# Side-chain substitutions in a nanobody against a DUF4286 domain

The site on this DUF4286 domain-containing protein from Bacteroidota posed a problem of mixed chemistry. Its helical surface placed methionine and proline among lysines and acidic residues, beside a strand with exposed backbone groups. A binder had to cover nonpolar atoms while accommodating the polar groups around them.

Target sequence: MIIYNVTVKVESDIADEWVSWMKKEHMPDLMTTGLFTDSRLCRLLEQDELEGRTYVAQYFCNSIDDYNRYISDHAQGMRDKGFARFGNKFIAFRTIMEIE

Starting nanobody: QVQLVESGGGLVQAGGSLRLSCAASGNIYDVLYMGWYRQTPGSQRELVATINMSRGPNAGNTNYVDSVKGRFTISGDNAKNTVYLQMSSLKPEDTAVYYCNLLMRNYSTGILRNYWGQGTQVTVSS

This is the structural model for those sequences.
């Protein structure tokens, strides 16, 4: 089981709108690729929020092959949608984890 | 527990039509999308069509893979948690196992989960 883990720092003035967009539109869009079994969105606690709020979106997939297919076929289009909607008002850091 | 039951598959001659149905049952709560995906032996499962089943301004929005546009129509019945795929002008290339999909949000946790049917065979002979 692989977790595609996306940590996102979001400017406070757009954070509520960004969370709504993530839950209603963006995360469902990633799920409809059929490459992820589950996803969730969390707010990262115990962080300095002076320059924004930090969230973690996690996407679960059965194999590294499903992740690689997402990256190859879908990831750029999904990043383009985020930039088109919010510009530079959020920044993302991506890590890949395997469940031991 | 969520179960998806597909029906309507079978053998049909090229140029023919089939209608697939899929009903979701069990603990169904916040359905976002339903859809159809297909798979041939030795290939990965691929999207055919999706429909937005949620409540809101995007309800009923559809998406299709290019190879079926103009030939296949997806529709949904939110009250019955049911999705249909009307398949027309069928080609041998459409031969595959067709899987029903449901994307649901868990009400209490907010977690999104994909659910899958067991698949129904569609065979298009020349």
């Amino acid at each position: 089981m692989i977790i595609y883990n996306v940590t996102v720092k979001v400017e406070s003035d757009i954070a509520d709108e960004w969370v709504s967009w993530m839950k209603k539109e963006h995360m469902p869009d990633l799920m409809t690729t059929g490459l992820f079994t589950d996803s969730r969105l969390c707010r990262l606690l115990e962080q300095d929020e002076l320059e924004g709020r930090t969230y973690v979106a996690q996407y679960f997939c059965n194999s590294i092959d499903d992740y690689n297919r997402y990256i190859s076929d879908h990831a750029q289009g999904m990043r383009d949608k985020g930039f088109a909607r919010f510009g530079n008002k959020f920044i993302a850091f991506r890590t890949i984890m395997e469940i031991e | 527990q969520v179960q998806l039951v597909e029906s309507g598959g079978g053998l049909v001659q090229a140029g023919g039509s089939l209608r697939l149905s899929c009903a979701a049952s069990g603990n169904i709560y916040d359905v976002l999308y339903m859809g159809w995906y297909r798979q041939t032996p030795g290939s990965q499962r691929e999207l055919v069509a999706t429909i937005n089943m949620s409540r809101g301004p995007n309800a009923g929005n559809t998406n299709y893979v290019d190879s079926v546009k103009g030939r296949f129509t997806i529709s949904g019945d939110n009250a019955k948690n049911t999705v249909y795929l009307q398949m027309s002008s069928l080609k041998p290339e459409d031969t595959a196992v067709y899987y029903c999909n449901l994307l649901m949000r868990n009400y209490s946790t907010g977690i999104l989960r994909n659910y899958w049917g067991q698949g129904t065979q569609v065979t298009v002979s020349s």

Residues were numbered sequentially along each chain, without an antibody numbering scheme. All complexes were computer models, and the binding outcomes drawn from them were predictions, not measurements. Each step applied one or two substitutions to the parent, meaning the best design up to that point.

## CDR3 along the target's helix and strand

Step 1 made the substitution R105→Y in the binder's CDR3, where the arginine had hydrogen-bonded to the backbone of target K23. Predicted affinity increased, and the variant became the parent. The tyrosine only grazed K23, while binder I111 gained packing against target D38 and binder L32 lost its contact with target P28. These contacts did not clearly explain the gain, although an uncharged aromatic ring may have been a better neighbour for the target's lysines.

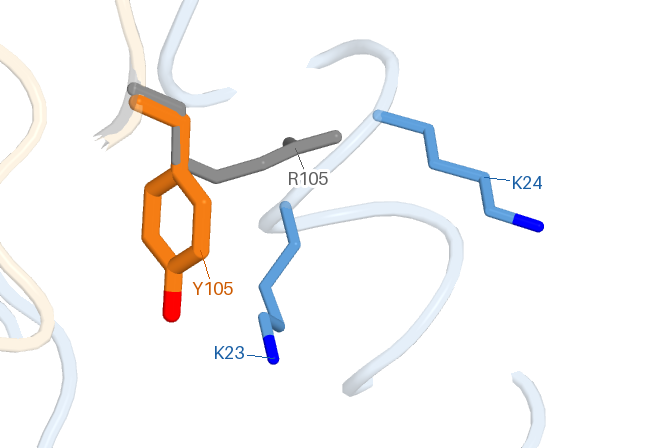
R105→Y near target K23 and K24, with the old side chain in gray, the new one in orange and target residues in blue. Here and below, any dashes link polar atoms that lie close in one sampled model; the discussion ignores those that don't recur across predictions.

Step 2 combined L103→E with I111→T. The leucine had rested on target P28 and M31, and the isoleucine on target D38. The modelled interface deteriorated sharply, and no reliable binding arrangement emerged. Pressing a carboxylate against proline and methionine would cost it water without supplying a partner. That was a likely cause, but the threonine's share could not be separated.

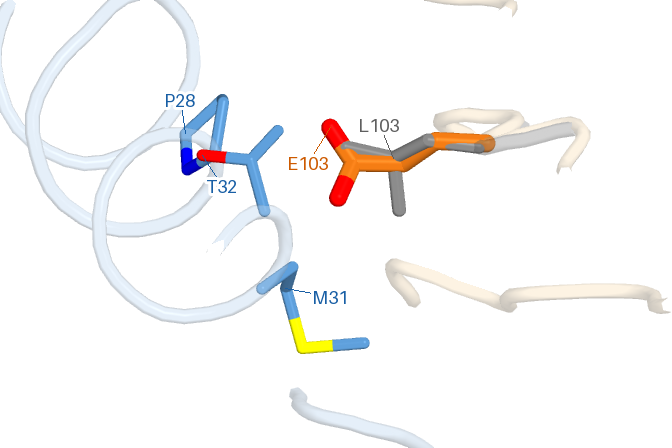
L103→E overlaid on the parent's pose, with target P28, M31 and T32.

Step 3 introduced L112→R and N114→D. Binder L112 had packed against target M27, P28 and M31 and formed a main-chain hydrogen bond with target S39. Binder N114 had touched M31, hydrogen-bonded to the backbone of target M31 and F36, and paired main chain to main chain with target T37. The pair was expected to hurt binding severely, and the variant could not be placed with confidence. Arginine probably suited the nonpolar patch poorly, and aspartate lacks the amide with which asparagine can donate hydrogen bonds to backbone carbonyls.

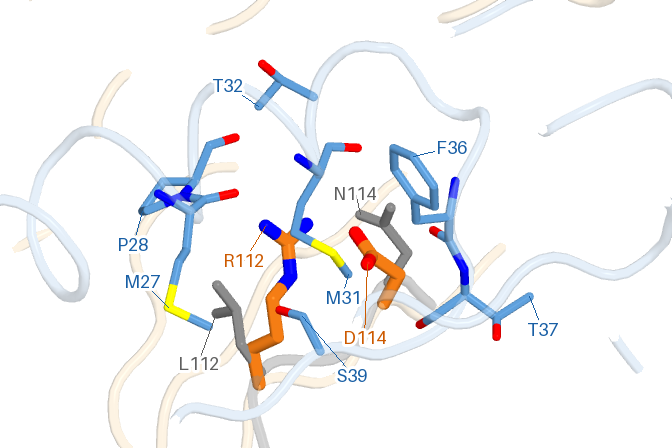
L112→R and N114→D overlaid on the parent's pose, with target M27, P28, M31, F36, T37 and S39.

In step 4, Y105→L replaced the ring that brushed target K23, and N114→L replaced the amide beside the backbone of target M31 and F36. Predicted affinity decreased steeply, leaving the binder's position uncertain. Leucine resembles asparagine in size, but its side chain cannot form hydrogen bonds. Unsatisfied backbone groups were therefore a plausible cause, though the lost ring may also have mattered.

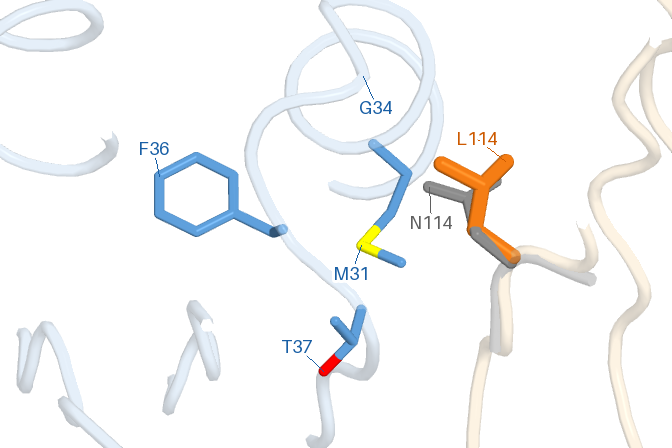
N114→L beside target M31, G34, F36 and T37.

Step 5 tested R113→I alone, at a position that had packed against target D38 and formed a salt bridge with it. The modelled interface deteriorated greatly. Isoleucine still lay against D38, and binder I111 gained a contact with target R40, but the salt bridge was gone. Nonpolar contact evidently could not replace a positive charge next to this aspartate.

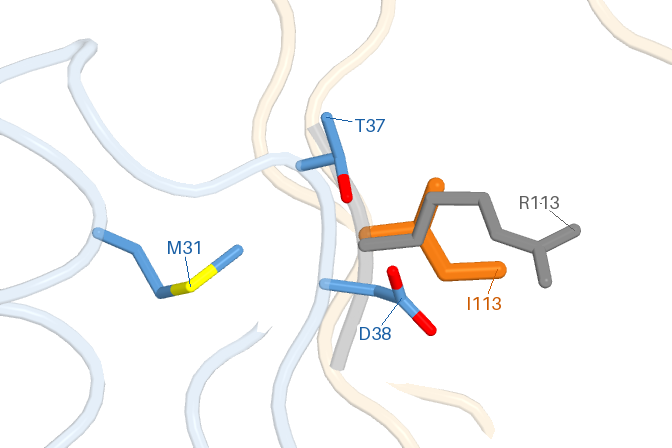
R113→I beside target M31, T37 and D38.

## CDR1 and CDR3 around target P28 and T32

Step 6 paired Y33→E in CDR1 with L103→K. The tyrosine had leaned on target T32, and the leucine on target P28 and M31. A large decrease in predicted affinity followed, with no dependable model of the complex. Both charges had now been tried at position 103 with similar results, suggesting a need for a nonpolar residue, although each had come with a second substitution.

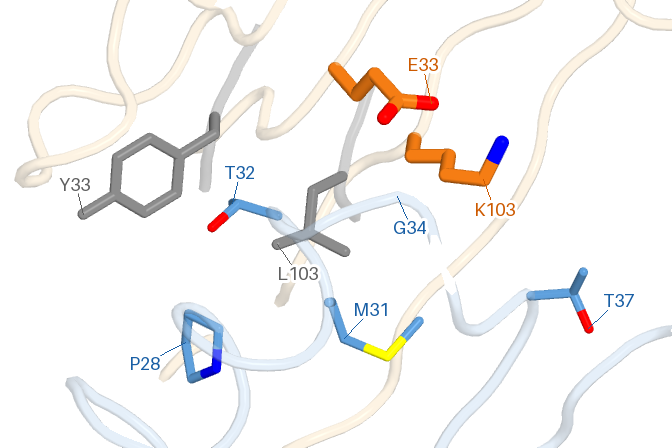
L103→K and Y33→E near target P28, M31 and T32.

Step 7 made Y33→H on its own, exchanging the ring that lay against target T32. Predicted affinity was essentially unchanged, so the parent was retained. Histidine hydrogen-bonded to T32, and binder framework residue L47 also came to pack against that threonine. The new contacts apparently offset the lost tyrosine packing.

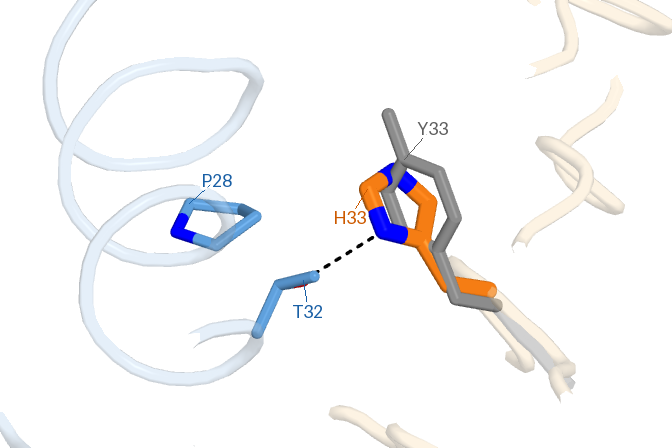
Y33→H beside target P28 and T32.

## The CDR3 loop between target K23 and R40

Step 8 combined Y105→F and G110→N. The tyrosine had made slight contact with target K23, as had the glycine with target S39 and R40. These substitutions were expected to hurt binding. Phenylalanine still only skimmed K23, whereas the asparagine gained a hydrogen bond to the backbone of target L41. The contacts did not account for the decline, which may have come from losing the tyrosine hydroxyl or from the asparagine altering the loop.

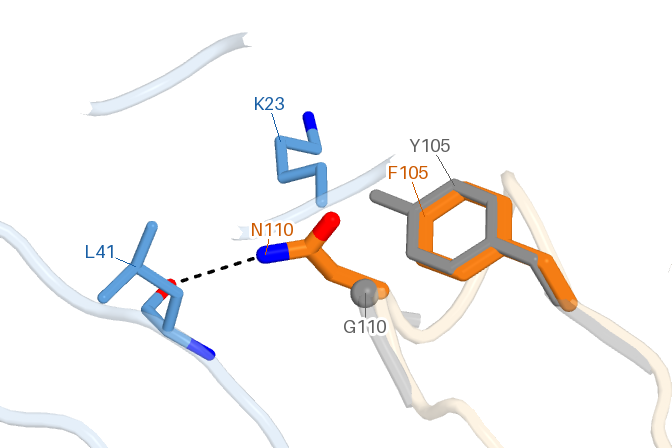
G110→N and Y105→F, with target L41 and K23.

Step 9 introduced L112→M at the patch formed by target M27, P28 and M31, together with N114→Y at the position bonded to the backbone of target M31, F36 and T37. The modelled interface deteriorated badly, and no trustworthy pose was found. Methionine was a modest change, so the bulky tyrosine in place of a compact amide was the likelier cause, though neither was tested alone.

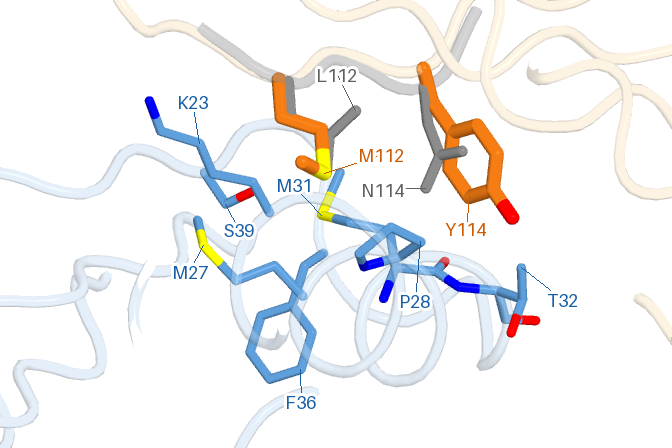
L112→M and N114→Y among target M27, P28, M31, F36 and S39.

Step 10 made two conservative substitutions, L112→I and R113→K. The leucine had covered target M27, P28 and M31, and the arginine had been paired with target D38. Predicted affinity decreased greatly. Lysine preserved the salt bridge, and binder L32 regained target P28. Isoleucine kept the main-chain bond to target S39 and the packing on M27 but no longer reached P28 or M31. Its branch close to the backbone probably left the patch poorly covered, although lysine may also have been an imperfect substitute for arginine.

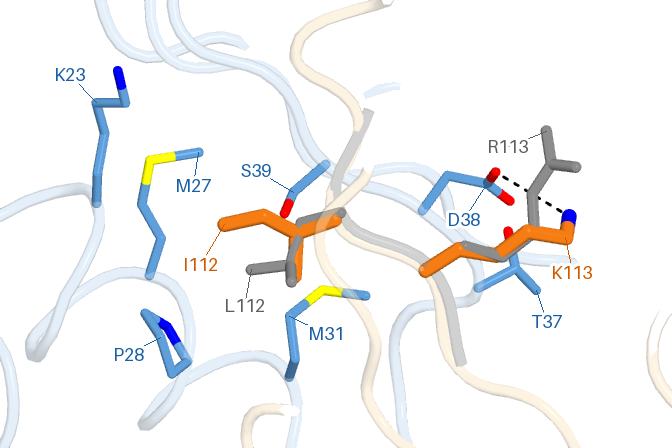
L112→I and R113→K, with target M27, P28, M31, D38 and S39.

## Contacts across the helical face and strand edge

In step 11, Y33→K replaced the ring on target T32, and S108→R replaced a serine with no persistent target contact. The modelled interface was about as good as before, and neither substitution was kept. Lysine formed a salt bridge with target D29, while the arginine found no stable partner. The ion pair may simply have compensated for the missing ring.

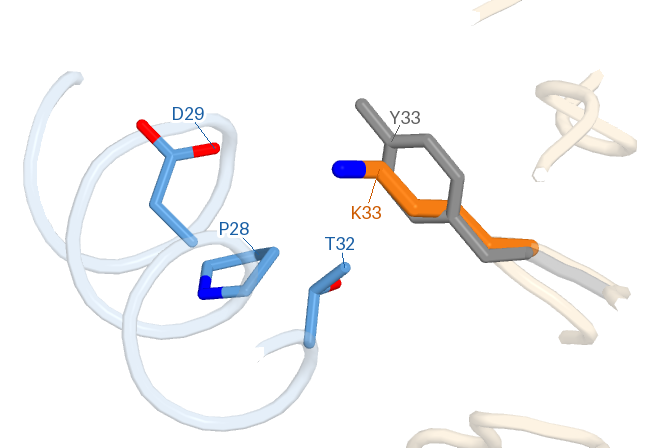
Y33→K near target P28, D29 and T32.

Step 12 combined I111→L, at the residue touching target D38, with L112→F, at the residue covering target M27, P28 and M31. The modelled interface improved, and both substitutions were carried forward. L111 stayed against D38. F112 kept the leucine's contacts, including the main-chain bond, and extended its packing to target K23 and S39. Binder Y105 also gained a hydrogen bond to K23. The broad ring probably filled the space between helix and strand more completely, although a contribution from L111 could not be excluded.

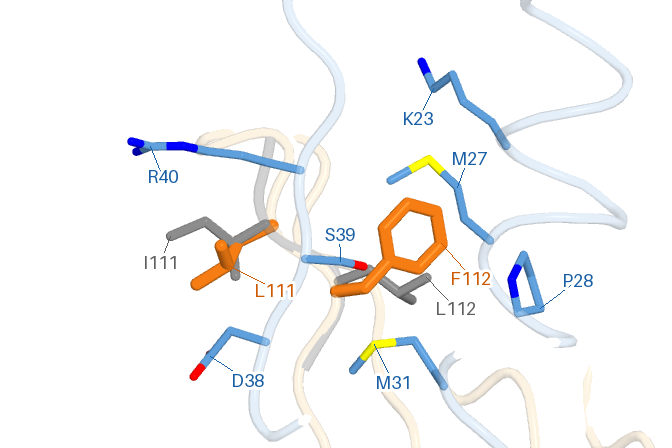
L112→F and I111→L, with target K23, M27, P28, M31, D38 and S39.

Step 13 applied R113→I to this new parent, in which the arginine still packed and paired with target D38. Predicted affinity decreased, though less than in step 5. Isoleucine made only glancing contact with target M31, T37 and D38, and binder L111 shifted from D38 to target R40. The better-filled patch may have cushioned the loss, but the salt bridge still appeared to matter.

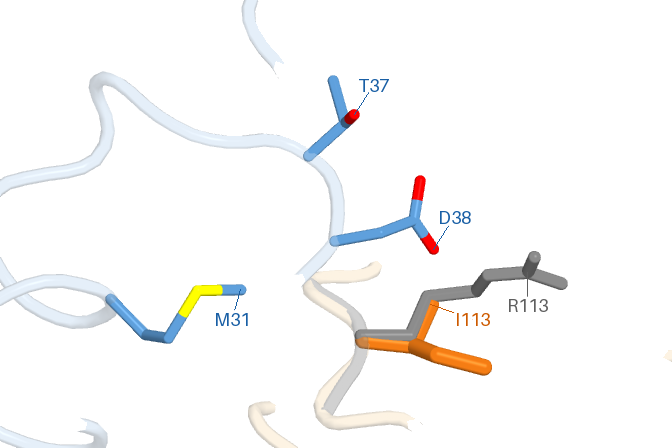
R113→I in the F112 parent, beside target M31, T37 and D38.

## CDR loops at the charged rim

Step 14 introduced Y29→D in CDR1 and N58→R in CDR2, neither of which had held a steady contact with the target. The pair was expected to help binding and entered the parent. Binder D29 remained unengaged, but R58 packed against target E25 and formed a salt bridge with target D29. In CDR3, Y105 gained packing on target K23, L111 moved from target D38 to R40, and N114 lost its packing on target M31. A long cationic side chain reaching the helix's acidic residues was the likeliest source of the gain, though it was not isolated.

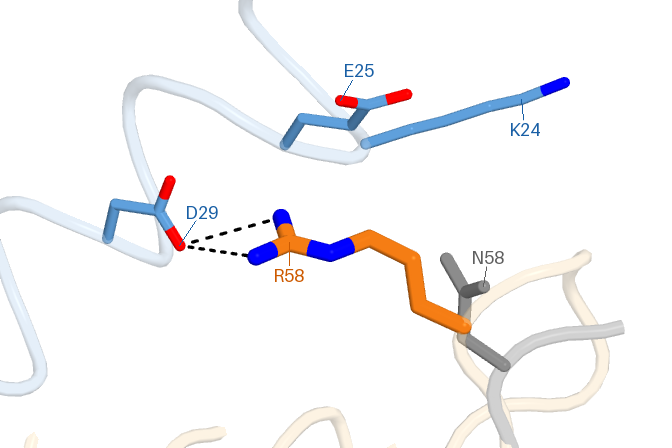
N58→R near target K24, E25 and D29.

Step 15 made G110→D, where the glycine had lain in marginal contact with target S39 and R40. Predicted affinity held roughly level, and glycine was retained. The aspartate was just as peripheral and formed no salt bridge with R40, suggesting that a nearby opposite charge offered little without direct pairing.

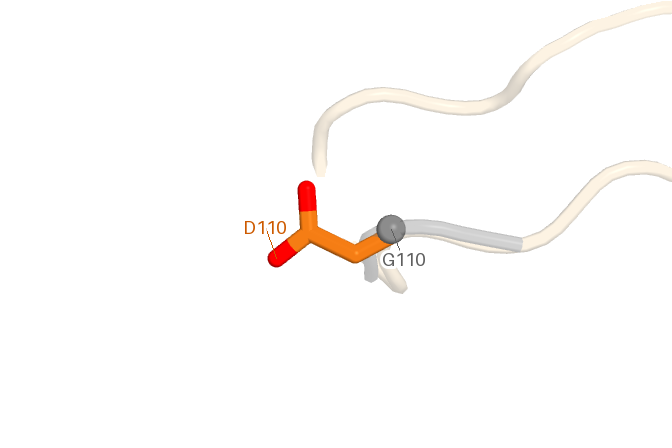
G110→D, with no target residue near enough to be drawn.

Step 16 combined Y33→K with the reversion F112→L. The tyrosine by then rested on target P28 and T32, and the phenylalanine spanned target K23, M27, P28, M31 and S39. The modelled interface deteriorated. Leucine gave up the packing on K23 and S39. Binder K33 paired with target D29, while binder R58 switched its salt bridge to target E25. Y105 bonded to the backbone of K23 in place of its earlier hydrogen bond, and N114 regained packing on M31. Since K33 had been tolerated in step 11, the smaller residue at 112 was the likelier cause, although K33 and R58 may also have competed for the same aspartate.

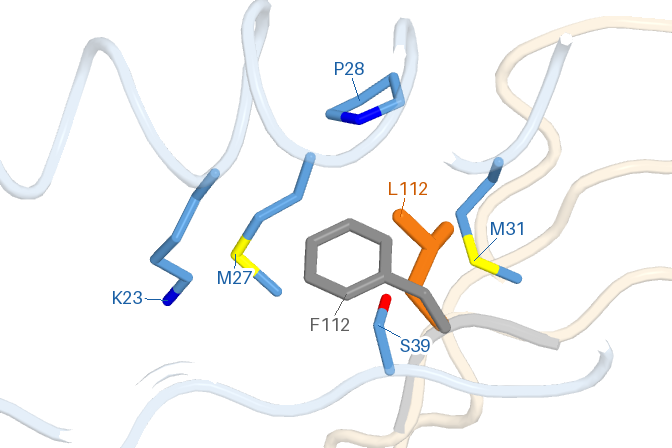
F112→L beside target K23, M27, P28, M31 and S39.

Step 17 tested Y105→D alone, replacing a tyrosine that both packed against target K23 and hydrogen-bonded to it. Predicted affinity decreased. The aspartate kept no lasting contact with the target, and binder F112 lost its packing on target S39. Despite its complementary charge, aspartate was probably too short to engage the lysine as the ring had.

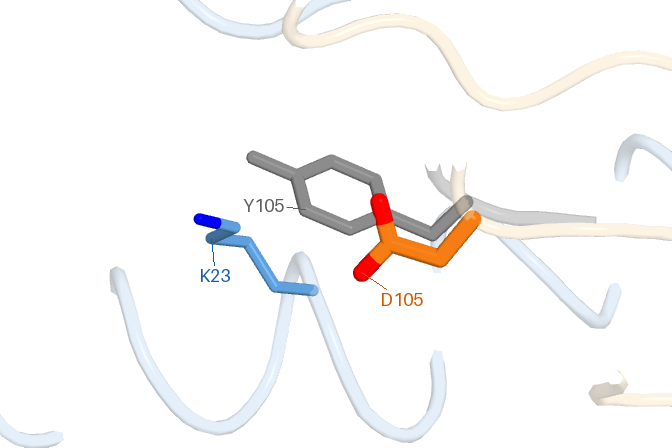
Y105→D near target K23.

## What the target required of a binder

The best design was the product of step 14, carrying Y29→D, N58→R, R105→Y, I111→L and L112→F. Its predicted affinity was far higher than that of the starting nanobody, and its interface was modelled with confidence.

Best design: QVQLVESGGGLVQAGGSLRLSCAASGNIDDVLYMGWYRQTPGSQRELVATINMSRGPRAGNTNYVDSVKGRFTISGDNAKNTVYLQMSSLKPEDTAVYYCNLLMYNYSTGLFRNYWGQGTQVTVSS

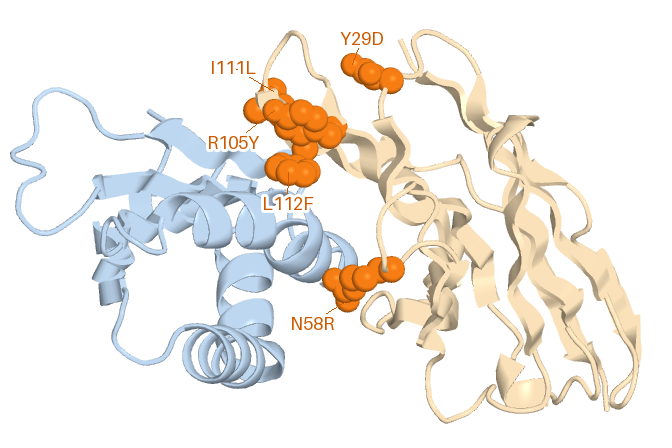
The whole final complex, with the target in pale blue, the binder in pale orange and side chains that differ from the start as orange spheres.

The predictions favored a nonpolar centre over target M27, P28 and M31, with leucine at binder position 103 and a broad aromatic ring at 112. Beside it, main-chain bonds from binder 112 and 114 followed the target strand, and the small amide of N114 suited the exposed backbone. At the rim, the models favored arginine at 113 for target D38, tyrosine at 105 for target K23 and, less certainly, arginine at 58 for target E25 and D29. Binder framework residues Y37, Q44 and W116 contacted target T32, R69 and G34, respectively, but were never varied.

Binder position 33 accepted histidine or, in one parent, lysine, and charges at 108 and 110 brought no predicted benefit. Single substitutions argued against a nonpolar residue at 113 and a short acid at 105. Paired substitutions, less conclusively, argued against charge at 103 or 112, isoleucine at 112, and replacing the asparagine at 114.